# A nanobody against an acyl-CoA synthetase, residue by residue

The target is an acyl-CoA synthetase from Alphaproteobacteria, possibly a single domain of it: MAKLHELAKVIRSKNAGALLLTLDIMFDNEEAYRTVFDSGVLSPRKIASLYNLSDNQVEIIAFEVALAIKITIPRHTTAGSPGDSDVYGAQQHAPLLDLEITSG

The starting binder is a 117-residue nanobody: QVQLQESGGGLVQPGGSLRLSCAASGSALSLYIAGWYRQAPGKQREPVAISMRAGGTRYAEPVKGRFTISRDNAQNKVYLQMNSLKPEDTAVYYCWLFDPETEGESWGQGTQVTVSS

In silico complex, binder last:
Amino acid sequence: MAKLHELAKVIRSKNAGALLLTLDIMFDNEEAYRTVFDSGVLSPRKIASLYNLSDNQVEIIAFEVALAIKITIPRHTTAGSPGDSDVYGAQQHAPLLDLEITSG
Amino acid sequence: QVQLQESGGGLVQPGGSLRLSCAASGSALSLYIAGWYRQAPGKQREPVAISMRAGGTRYAEPVKGRFTISRDNAQNKVYLQMNSLKPEDTAVYYCWLFDPETEGESWGQGTQVTVSS
């Protein structure tokens, strides 16, 4: 079993407007991409659980040709509001790093 | 390229209701995360509500329980039902679409909502 950060080349987050967060997972080879994608672990239910959201608040798009997976979710704190410790949304990918990937 | 036109704004007394409508053309609404923003005079444009493509919603704190975003993908329209209106809701309201594949945004021209005695 491997952790997501061991298979992905890049895992990052960024703001998508004031209320949304985009999580990007990029791979440098097809085998790593297939391992993660085919595992089914990156699902609306799993992401919702990690981010304390409902399943229908999670958007997941796979870009097979680019070896990338893009996840869009609502932020809990509006970007730039009082109490926002990460104004640019760049530090919010951490829950994904240690996600366990198991081949079915 | 998607184009957006808002309607339904106007003058309303405190405690009243309005329903804003946003007509999308040039592309299917179902491809987008949809939302509403507003801008009061002298203030920054602020988010009000979003509707994810999968059906989930999120509201800015000042409008929770009073405003409801909805969409009709078959009619290519987004709505904002605004109840229990307060003078502080006075603003130009903008329809907004976000393409989660390209991260592109599209904005409407805005519709004025004025809540006054």
């Amino acid at each position: 079993m491997a952790k997501l950060h061991e298979l992905a080349k890049v895992i990052r987050s960024k703001n998508a407007g004031a209320l949304l967060l985009t999580l990007d997972i990029m791979f440098d080879n097809e085998e790593a991409y297939r391992t993660v994608f085919d595992s089914g672990v990156l699902s609306p239910r799993k992401i919702a659980s990690l981010y304390n959201l409902s399943d229908n608040q999670v958007e997941i798009i796979a870009f097979e040709v680019a070896l990338a997976i893009k996840i869009t979710i609502p932020r809990h704190t509006t970007a730039g509001s009082p109490g926002d410790s990460d104004v640019y949304g760049a530090q919010q990918h951490a829950p994904l790093l240690d996600l366990e990937i198991t081949s079915g | 390229q998607v184009q957006l036109q808002e309607s339904g704004g106007g003058l309303v007394q405190p405690g009243g209701s309005l329903r804003l409508s946003c007509a999308a053309s040039g592309s299917a609404l179902s491809l987008y995360i949809a939302g509403w923003y507003r801008q009061a005079p002298g203030k920054q444009r602020e988010p009000v509500a979003i509707s994810m493509r999968a059906g989930g919603t999120r509201y800015a704190e000042p409008v929770k329980g009073r405003f409801t975003i909805s969409r009709d993908n078959a009619q290519n329209k987004v709505y904002l039902q605004m109840n229990s209106l307060k003078p502080e809701d006075t603003a130009v309201y903008y329809c907004w679409l976000f393409d989660p594949e390209t991260e592109g945004e599209s904005w409407g021209q805005g519709t004025q909502v004025t809540v006054s005695s």

The site spans several target strands and an adjoining loop. Ala16 to Leu20 form a largely nonpolar stretch, Glu59 lies near Ile61 and Phe63, and Arg12, Lys14, Asp24 and Lys70 make a charged cluster. The nanobody approaches mainly with its CDR2 and CDR3 loops. Numbering runs sequentially along each chain, without an antibody scheme.

All structures and outcomes here come from computed models of the interface, and none is measured. Each design is built on the running best and compared with it.

## CDR2 and its neighbors

The first design is Arg53Phe + Glu103Gln. In CDR2, Arg53 forms a salt bridge and a backbone hydrogen bond with target Glu59, while Glu103 in CDR3 pairs with target Lys14 and Lys70. The design is far less likely to bind, by the model, and has no reliable pose. Losing salt bridges in two places may be the cause, though the substitutions cannot be judged separately here.

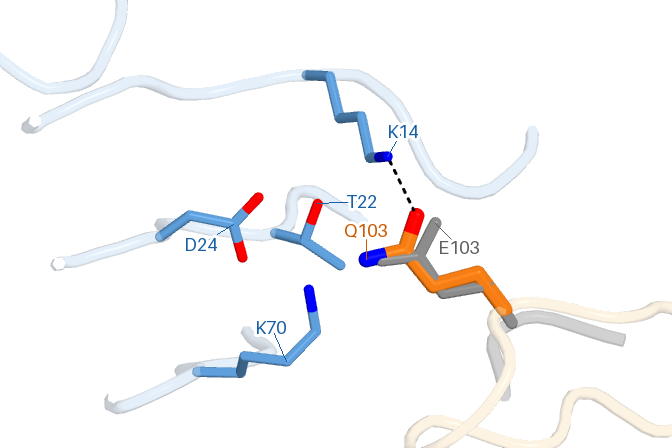
Glu103Gln with target Lys14, Thr22, Asp24 and Lys70; in close-ups the old side chain is gray, the new one orange and the target's residues blue. Dashes in these pictures mark polar contacts in a single prediction; some don't hold up in repeat predictions, and the text doesn't count them.

Met52Gln + Arg53Lys changes the residue facing target Glu59 along with its neighbor, a methionine resting on target Leu20, Gln57, Glu59 and Pro74. The pair is predicted to impair binding severely, and no convincing complex emerges. Lysine keeps the positive charge, so suspicion falls on putting a polar amide against nonpolar surface.

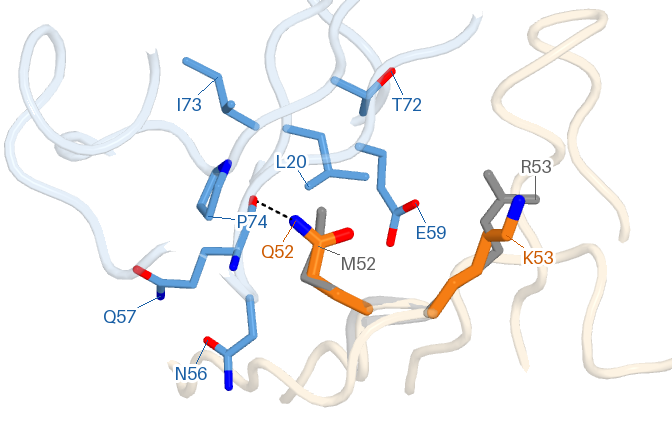
Met52Gln + Arg53Lys near target Leu20, Gln57, Glu59 and Pro74.

Ala54Pro + Gly56Leu alters the CDR2 turn, where the backbones of binder Ala54 and Gly56 hydrogen-bond to target Glu59 and Asn56, respectively. This is computed to be highly unfavorable, leaving the nanobody's placement uncertain. Proline has no backbone NH to donate, and leucine cannot easily adopt all of glycine's conformations, so either could disturb the turn.

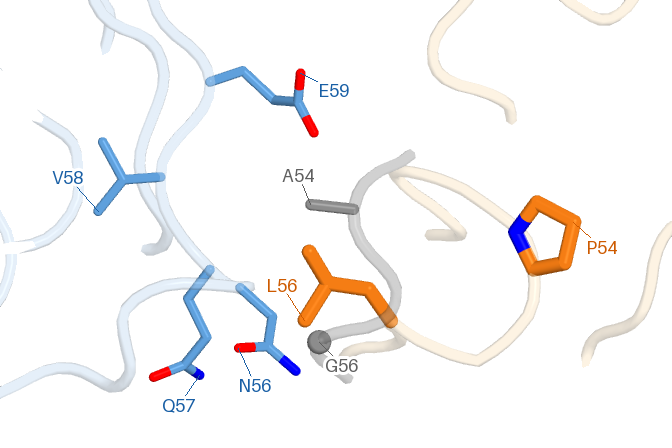
Ala54Pro + Gly56Leu beside target Asn56, Gln57, Val58 and Glu59.

Arg58Tyr replaces a CDR2 side chain that lies against target Pro74 and hydrogen-bonds to the backbone of target Arg75 and His76. The modelled interface improves. Tyrosine keeps those contacts and also reaches target Leu19. Its ring probably suits the leucine and proline better than a charged chain does, while its hydroxyl can still serve the backbone. Tyr58 joins the running best.

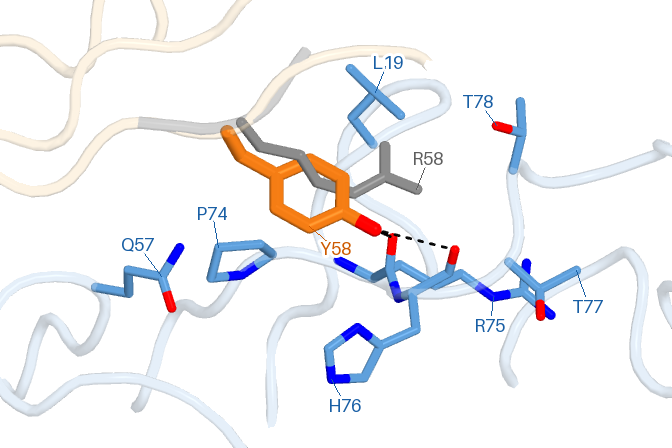
Arg58Tyr among target Leu19, Pro74, Arg75 and His76.

Next comes Ile33Pro + Thr57Gln. Ile33, in CDR1, touches target Leu20, Glu59 and Thr72, and the backbone of binder Thr57 hydrogen-bonds to target Gln57. Affinity is expected to drop sharply, and the model cannot settle on a pose. Proline might distort the backbone supporting the Leu20 contact, but the glutamine could also contribute.

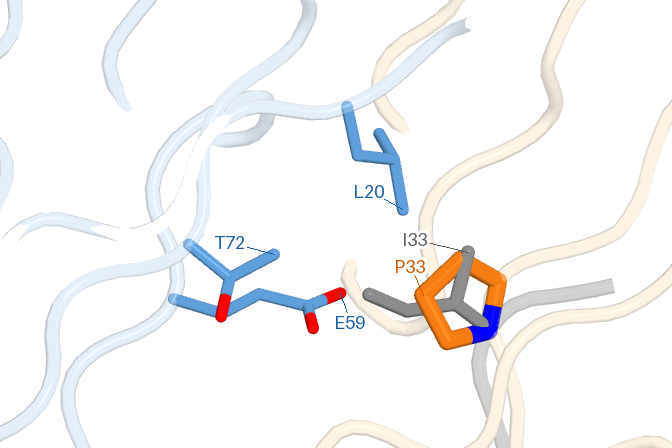
Ile33Pro near target Leu20, Glu59 and Thr72.

## The charged cluster and the Ala18 loop

Glu103Gln now appears alone, removing the binder's salt bridges to target Lys14 and Lys70 along with a like-charge approach to target Asp24. The modelled interface deteriorates greatly. The glutamine does hydrogen-bond to target Lys14 and Asp24 and touch Thr22, and nearby CDR3 residues gain contacts. Lost charge pairing is a possible explanation, but the contacts alone do not account for so large a drop.

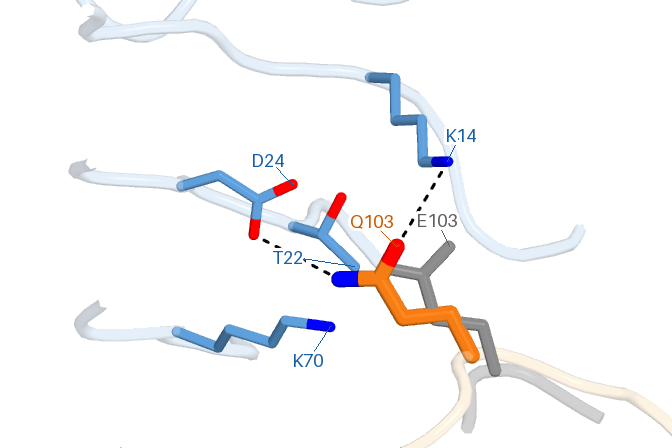
Glu103Gln with target Lys14, Thr22, Asp24 and Lys70.

Ile50Glu puts a charge in place of a CDR2 isoleucine that sits against target Leu19 and Leu20. The substitution is expected to enhance affinity. Glutamate still touches both leucines, adds target Gly17, and hydrogen-bonds to the backbone of target Ala18 and Leu19. Binder Met52 meanwhile trades target Gln57 and Pro74 for Thr72 and Ile73.

A loop with nonpolar side chains can still expose backbone NH groups, and the carboxylate probably satisfies these as isoleucine cannot. Glu50 is carried forward.

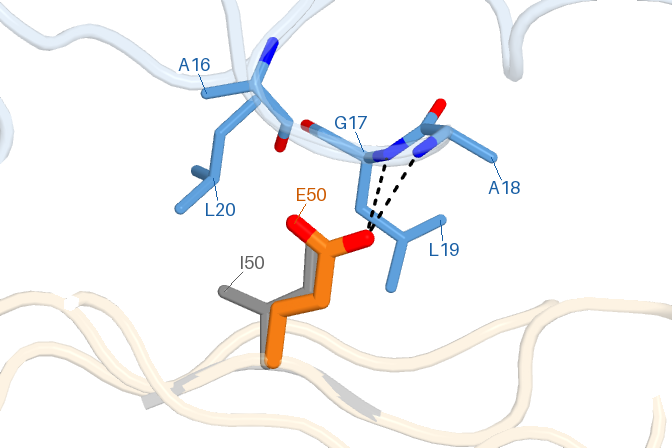
Ile50Glu beside target Ala16 through Leu20, with the old binder laid onto the new pose.

## CDR3 and the target's strands

In the running best, binder Glu101 leans on target Phe63. With Glu101Tyr, predicted binding is essentially unchanged. Tyrosine touches the same phenylalanine and finds no further partner, so an aromatic ring seems to offer little here. Glu101 stays.

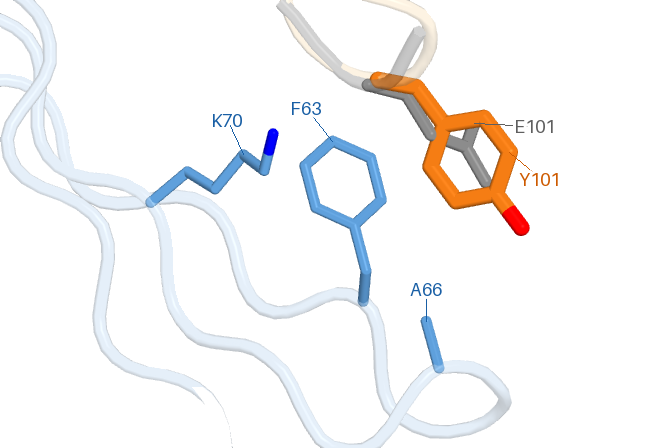
Glu101Tyr near target Phe63, Ala66 and Lys70.

Glu103Asp shortens an acid that now forms salt bridges with target Arg12 and Lys70, rests on Lys14 and remains close to Asp24. The substitution is computed to be about neutral. Aspartate reproduces all these contacts, suggesting that the long, flexible basic side chains accommodate either length. The running best keeps glutamate.

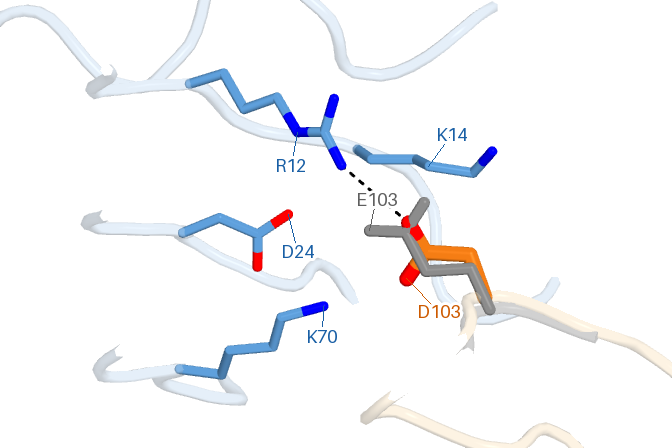
Glu103Asp among target Arg12, Lys14, Asp24 and Lys70.

Glu103Ile offers the same charged cluster a branched hydrocarbon. It is predicted to impair binding. Isoleucine retains only the contact with target Lys14. Elsewhere, binder Ile33 loses target Leu20 and binder Phe98 loses Lys14, although binder Arg53 regains its salt bridge to target Glu59. A greasy group probably fits poorly among charges that need water or polar partners.

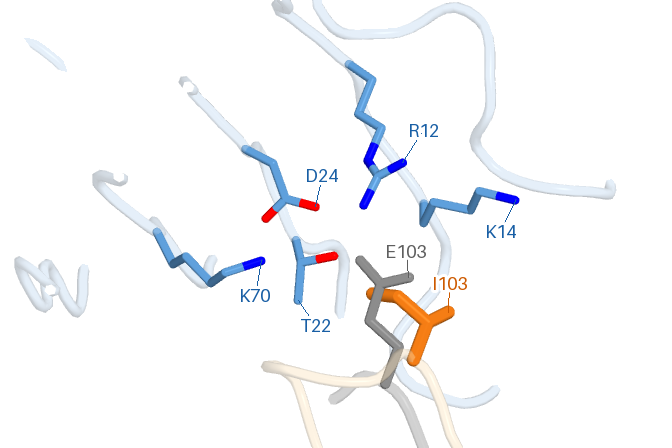
Glu103Ile with target Arg12, Lys14, Thr22, Asp24 and Lys70.

Tyr58Leu + Glu101Lys changes both loops: binder Tyr58 currently covers target Leu20 and Pro74, and Glu101 meets target Phe63. By the model, this design is less likely to bind. Leucine touches target Leu19, Leu20 and Pro74, and lysine touches Ile61 and Phe63, but binder Glu50 loses both hydrogen bonds to the target loop. That loss may outweigh the added packing, though it cannot be assigned to either substitution.

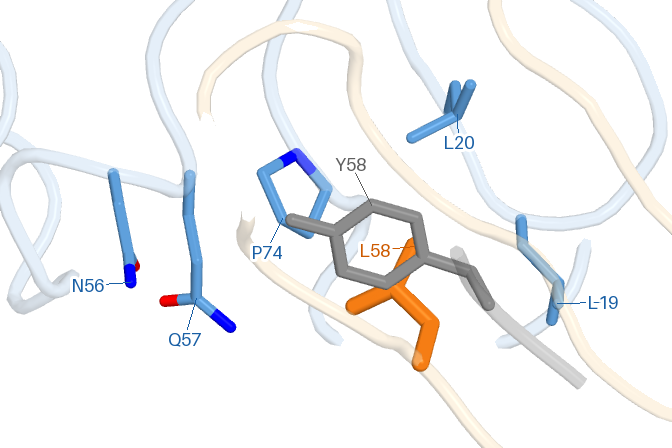
Tyr58Leu near target Leu19, Leu20, Gln57 and Pro74.

Glu103Ser swaps the binder's partner for target Arg12 and Lys70 for a small, uncharged side chain. Expected affinity stays about level, and Glu103 is retained. Serine only grazes target Lys14, so the salt bridges appear dispensable in this setting. Perhaps serine leaves the cluster hydrated and avoids repelling target Asp24. Charge alone therefore cannot explain the glutamine and isoleucine results; bulk without a matching charge may be what costs, although glutamine was tried before Glu50 was present.

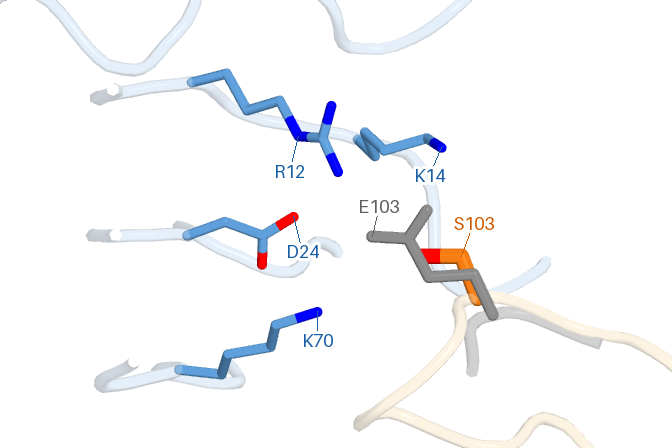
Glu103Ser facing target Arg12, Lys14, Asp24 and Lys70.

Phe98Tyr + Pro100Val edits two CDR3 positions. Phe98 lies on target Lys14 and Ala16, and the backbone of Pro100 hydrogen-bonds to target Lys70. Together they are predicted to improve binding. Tyrosine keeps only the Ala16 contact, while valine preserves the hydrogen bond and adds packing against target Phe63 and Lys70. That nonpolar contact is a plausible source of the gain, but this design alone cannot separate the two. Both enter the running best.

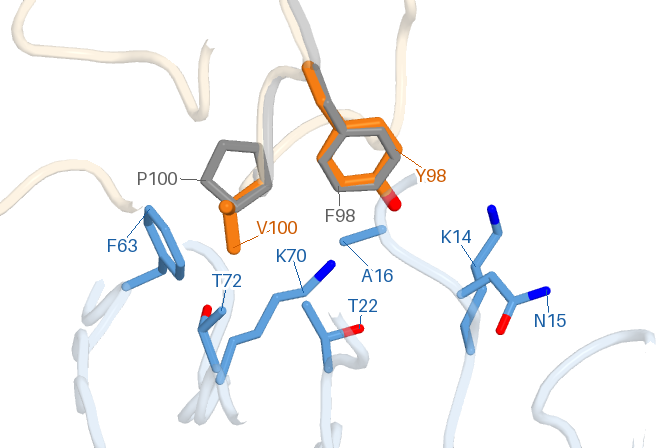
Phe98Tyr + Pro100Val near target Lys14, Ala16, Phe63 and Lys70.

## Around Glu59, Ala16 and the leucine pair

Ala54Tyr enlarges a binder residue whose backbone hydrogen-bonds to target Glu59. The modelled interface is about as good as before. The bond survives, the ring settles against target Glu59 and Ile61, and binder Gly55 adds a backbone hydrogen bond to Glu59. There seems to be room here, but the extra contacts bring no clear benefit, and Ala54 stays.

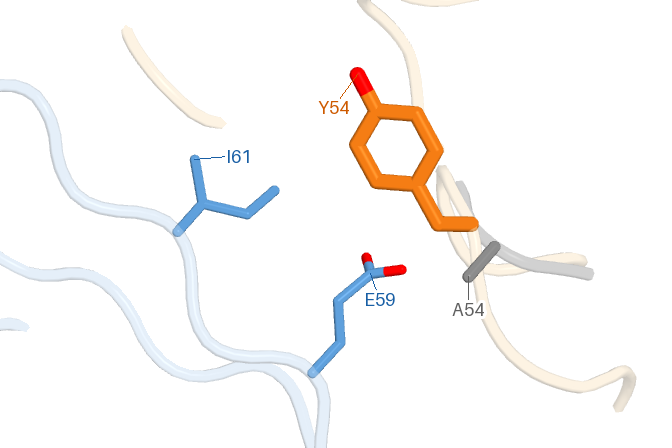
Ala54Tyr against target Glu59 and Ile61.

Binder Tyr59 only brushes target Leu19, and Tyr59Arg makes little difference to predicted binding. Arginine is just as peripheral, which probably explains the tolerance, although the backbone of binder Glu101 loses a hydrogen bond to target Lys70. The substitution is not kept.

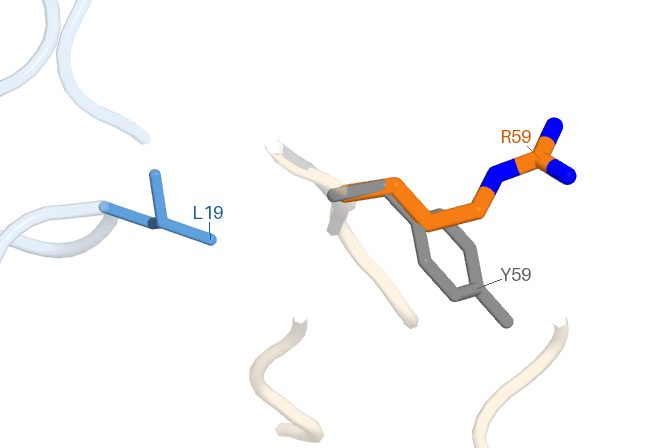
Tyr59Arg beside target Leu19.

Tyr98Phe restores the binder's original ring over target Ala16 while leaving Val100 in place. The design is about equally likely to bind, by the model. Phenylalanine touches Ala16 and recovers target Lys14. The hydroxyl thus seems unimportant, pointing to Val100 as the source of the earlier paired gain. The running best keeps Tyr98.

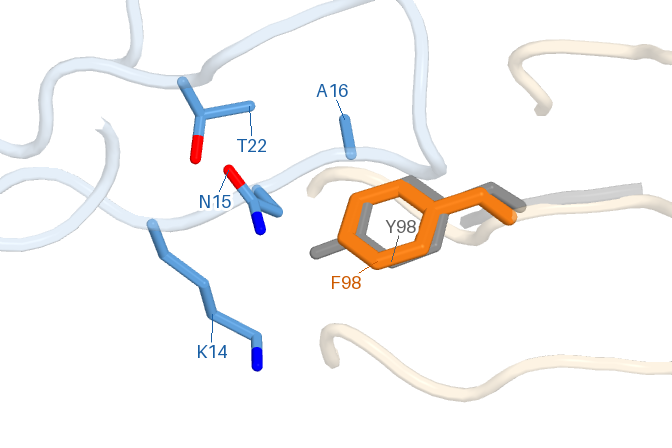
Tyr98Phe near target Lys14, Asn15, Ala16 and Thr22.

In Arg53Pro + Tyr58Trp, the outgoing arginine touches target Ile61 and hydrogen-bonds through its backbone to target Glu59, while the tyrosine covers target Leu20 and Pro74. The combination is computed to be unfavorable. Tryptophan extends the packing to target Leu19 and Gln57, but proline merely rests on Glu59, without the hydrogen bond or the Ile61 contact. Its missing backbone NH is a likely cause, though the larger ring may share the blame.

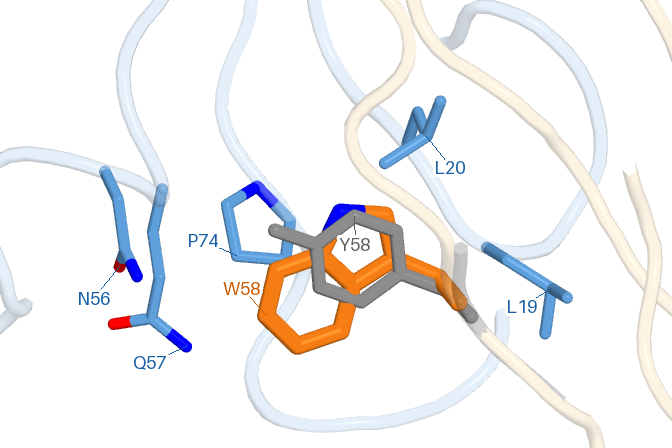
Tyr58Trp among target Leu19, Leu20, Gln57 and Pro74.

Glu50Tyr replaces the binder acid that lies along target Gly17, Leu19 and Leu20 and hydrogen-bonds to the backbone of Ala18 and Leu19. It is expected to reduce affinity substantially. Tyrosine keeps the leucine contacts and the Leu19 bond but loses Gly17 and Ala18. The pose shifts, drawing binder Met52 off target Thr72 and Ile73. A bulky ring with one hydroxyl apparently cannot grip this loop as a compact carboxylate does.

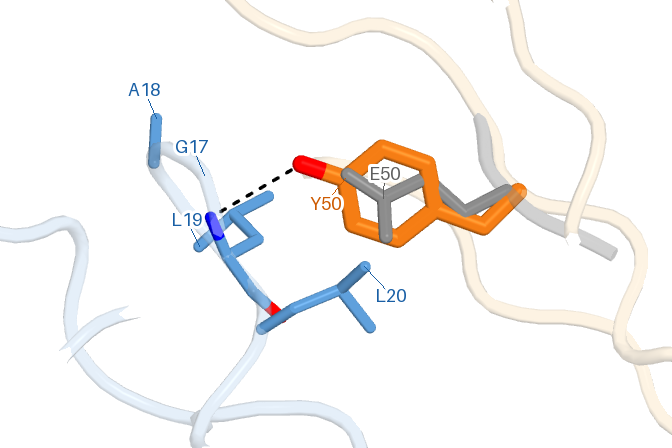
Glu50Tyr beside target Gly17 through Leu20, with the old binder laid onto the new pose.

Arg53Lys, this time alone, changes the binder residue touching target Glu59 and Ile61. Predicted binding holds roughly steady, and arginine is retained. Lysine keeps both the backbone hydrogen bond and the Ile61 packing, so the arginine's head group seems unnecessary. This makes Met52Gln the likelier culprit in their earlier pairing, although the surrounding design has since changed.

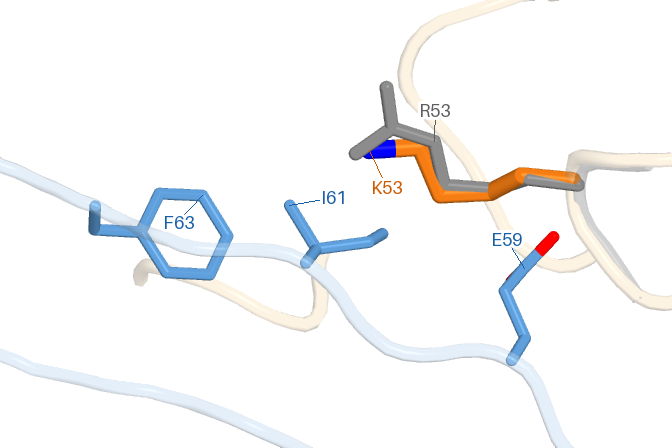
Arg53Lys near target Glu59, Ile61 and Phe63.

## The whole interface

The best design overall carries Ile50Glu + Arg58Tyr + Phe98Tyr + Pro100Val. Its modelled interface is confidently placed and far better than the starting one.

Its sequence is: QVQLQESGGGLVQPGGSLRLSCAASGSALSLYIAGWYRQAPGKQREPVAESMRAGGTYYAEPVKGRFTISRDNAQNKVYLQMNSLKPEDTAVYYCWLYDVETEGESWGQGTQVTVSS

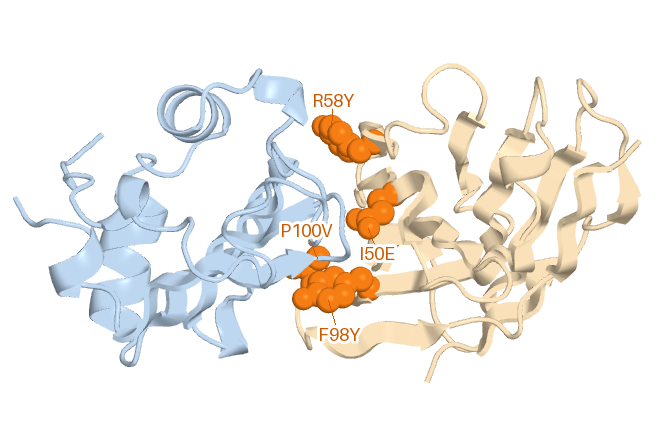
The whole final complex, with the target pale blue, the binder pale orange and the side chains that differ from the start as orange spheres.

At the target's Gly17–Leu20 loop, the predictions favor a binder that serves both backbone and side chains. Glutamate at binder position 50 supplies the backbone hydrogen bonds and fares better than isoleucine or tyrosine. Around it, binder Ile33, Pro47, Met52 and Tyr58 cover the leucines, with Tyr58 also lying on target Pro74. Framework Tyr37 adds a hydrogen bond to the backbone of target Ala18.

At target Glu59, the predictions favor keeping the backbone hydrogen bonds from binder positions 53 and 54. Arginine or lysine serves at 53, and alanine or tyrosine at 54. In CDR3, they favor valine over proline at 100, against target Phe63 and Lys70, and accept phenylalanine or tyrosine at 98, over target Ala16. Binder position 103 takes an acid or a small serine, while positions 59 and 101 tolerate the single substitutions tried.

The clearest things to avoid are tyrosine at binder position 50 and glutamine or isoleucine at 103. Prolines at 33, 53 or 54 and glutamine at 52 also deserve caution, though each appears only alongside another substitution. Added contacts alone are a poor guide: the predictions favor close packing that preserves the hydrogen bonds made by the backbones of both chains.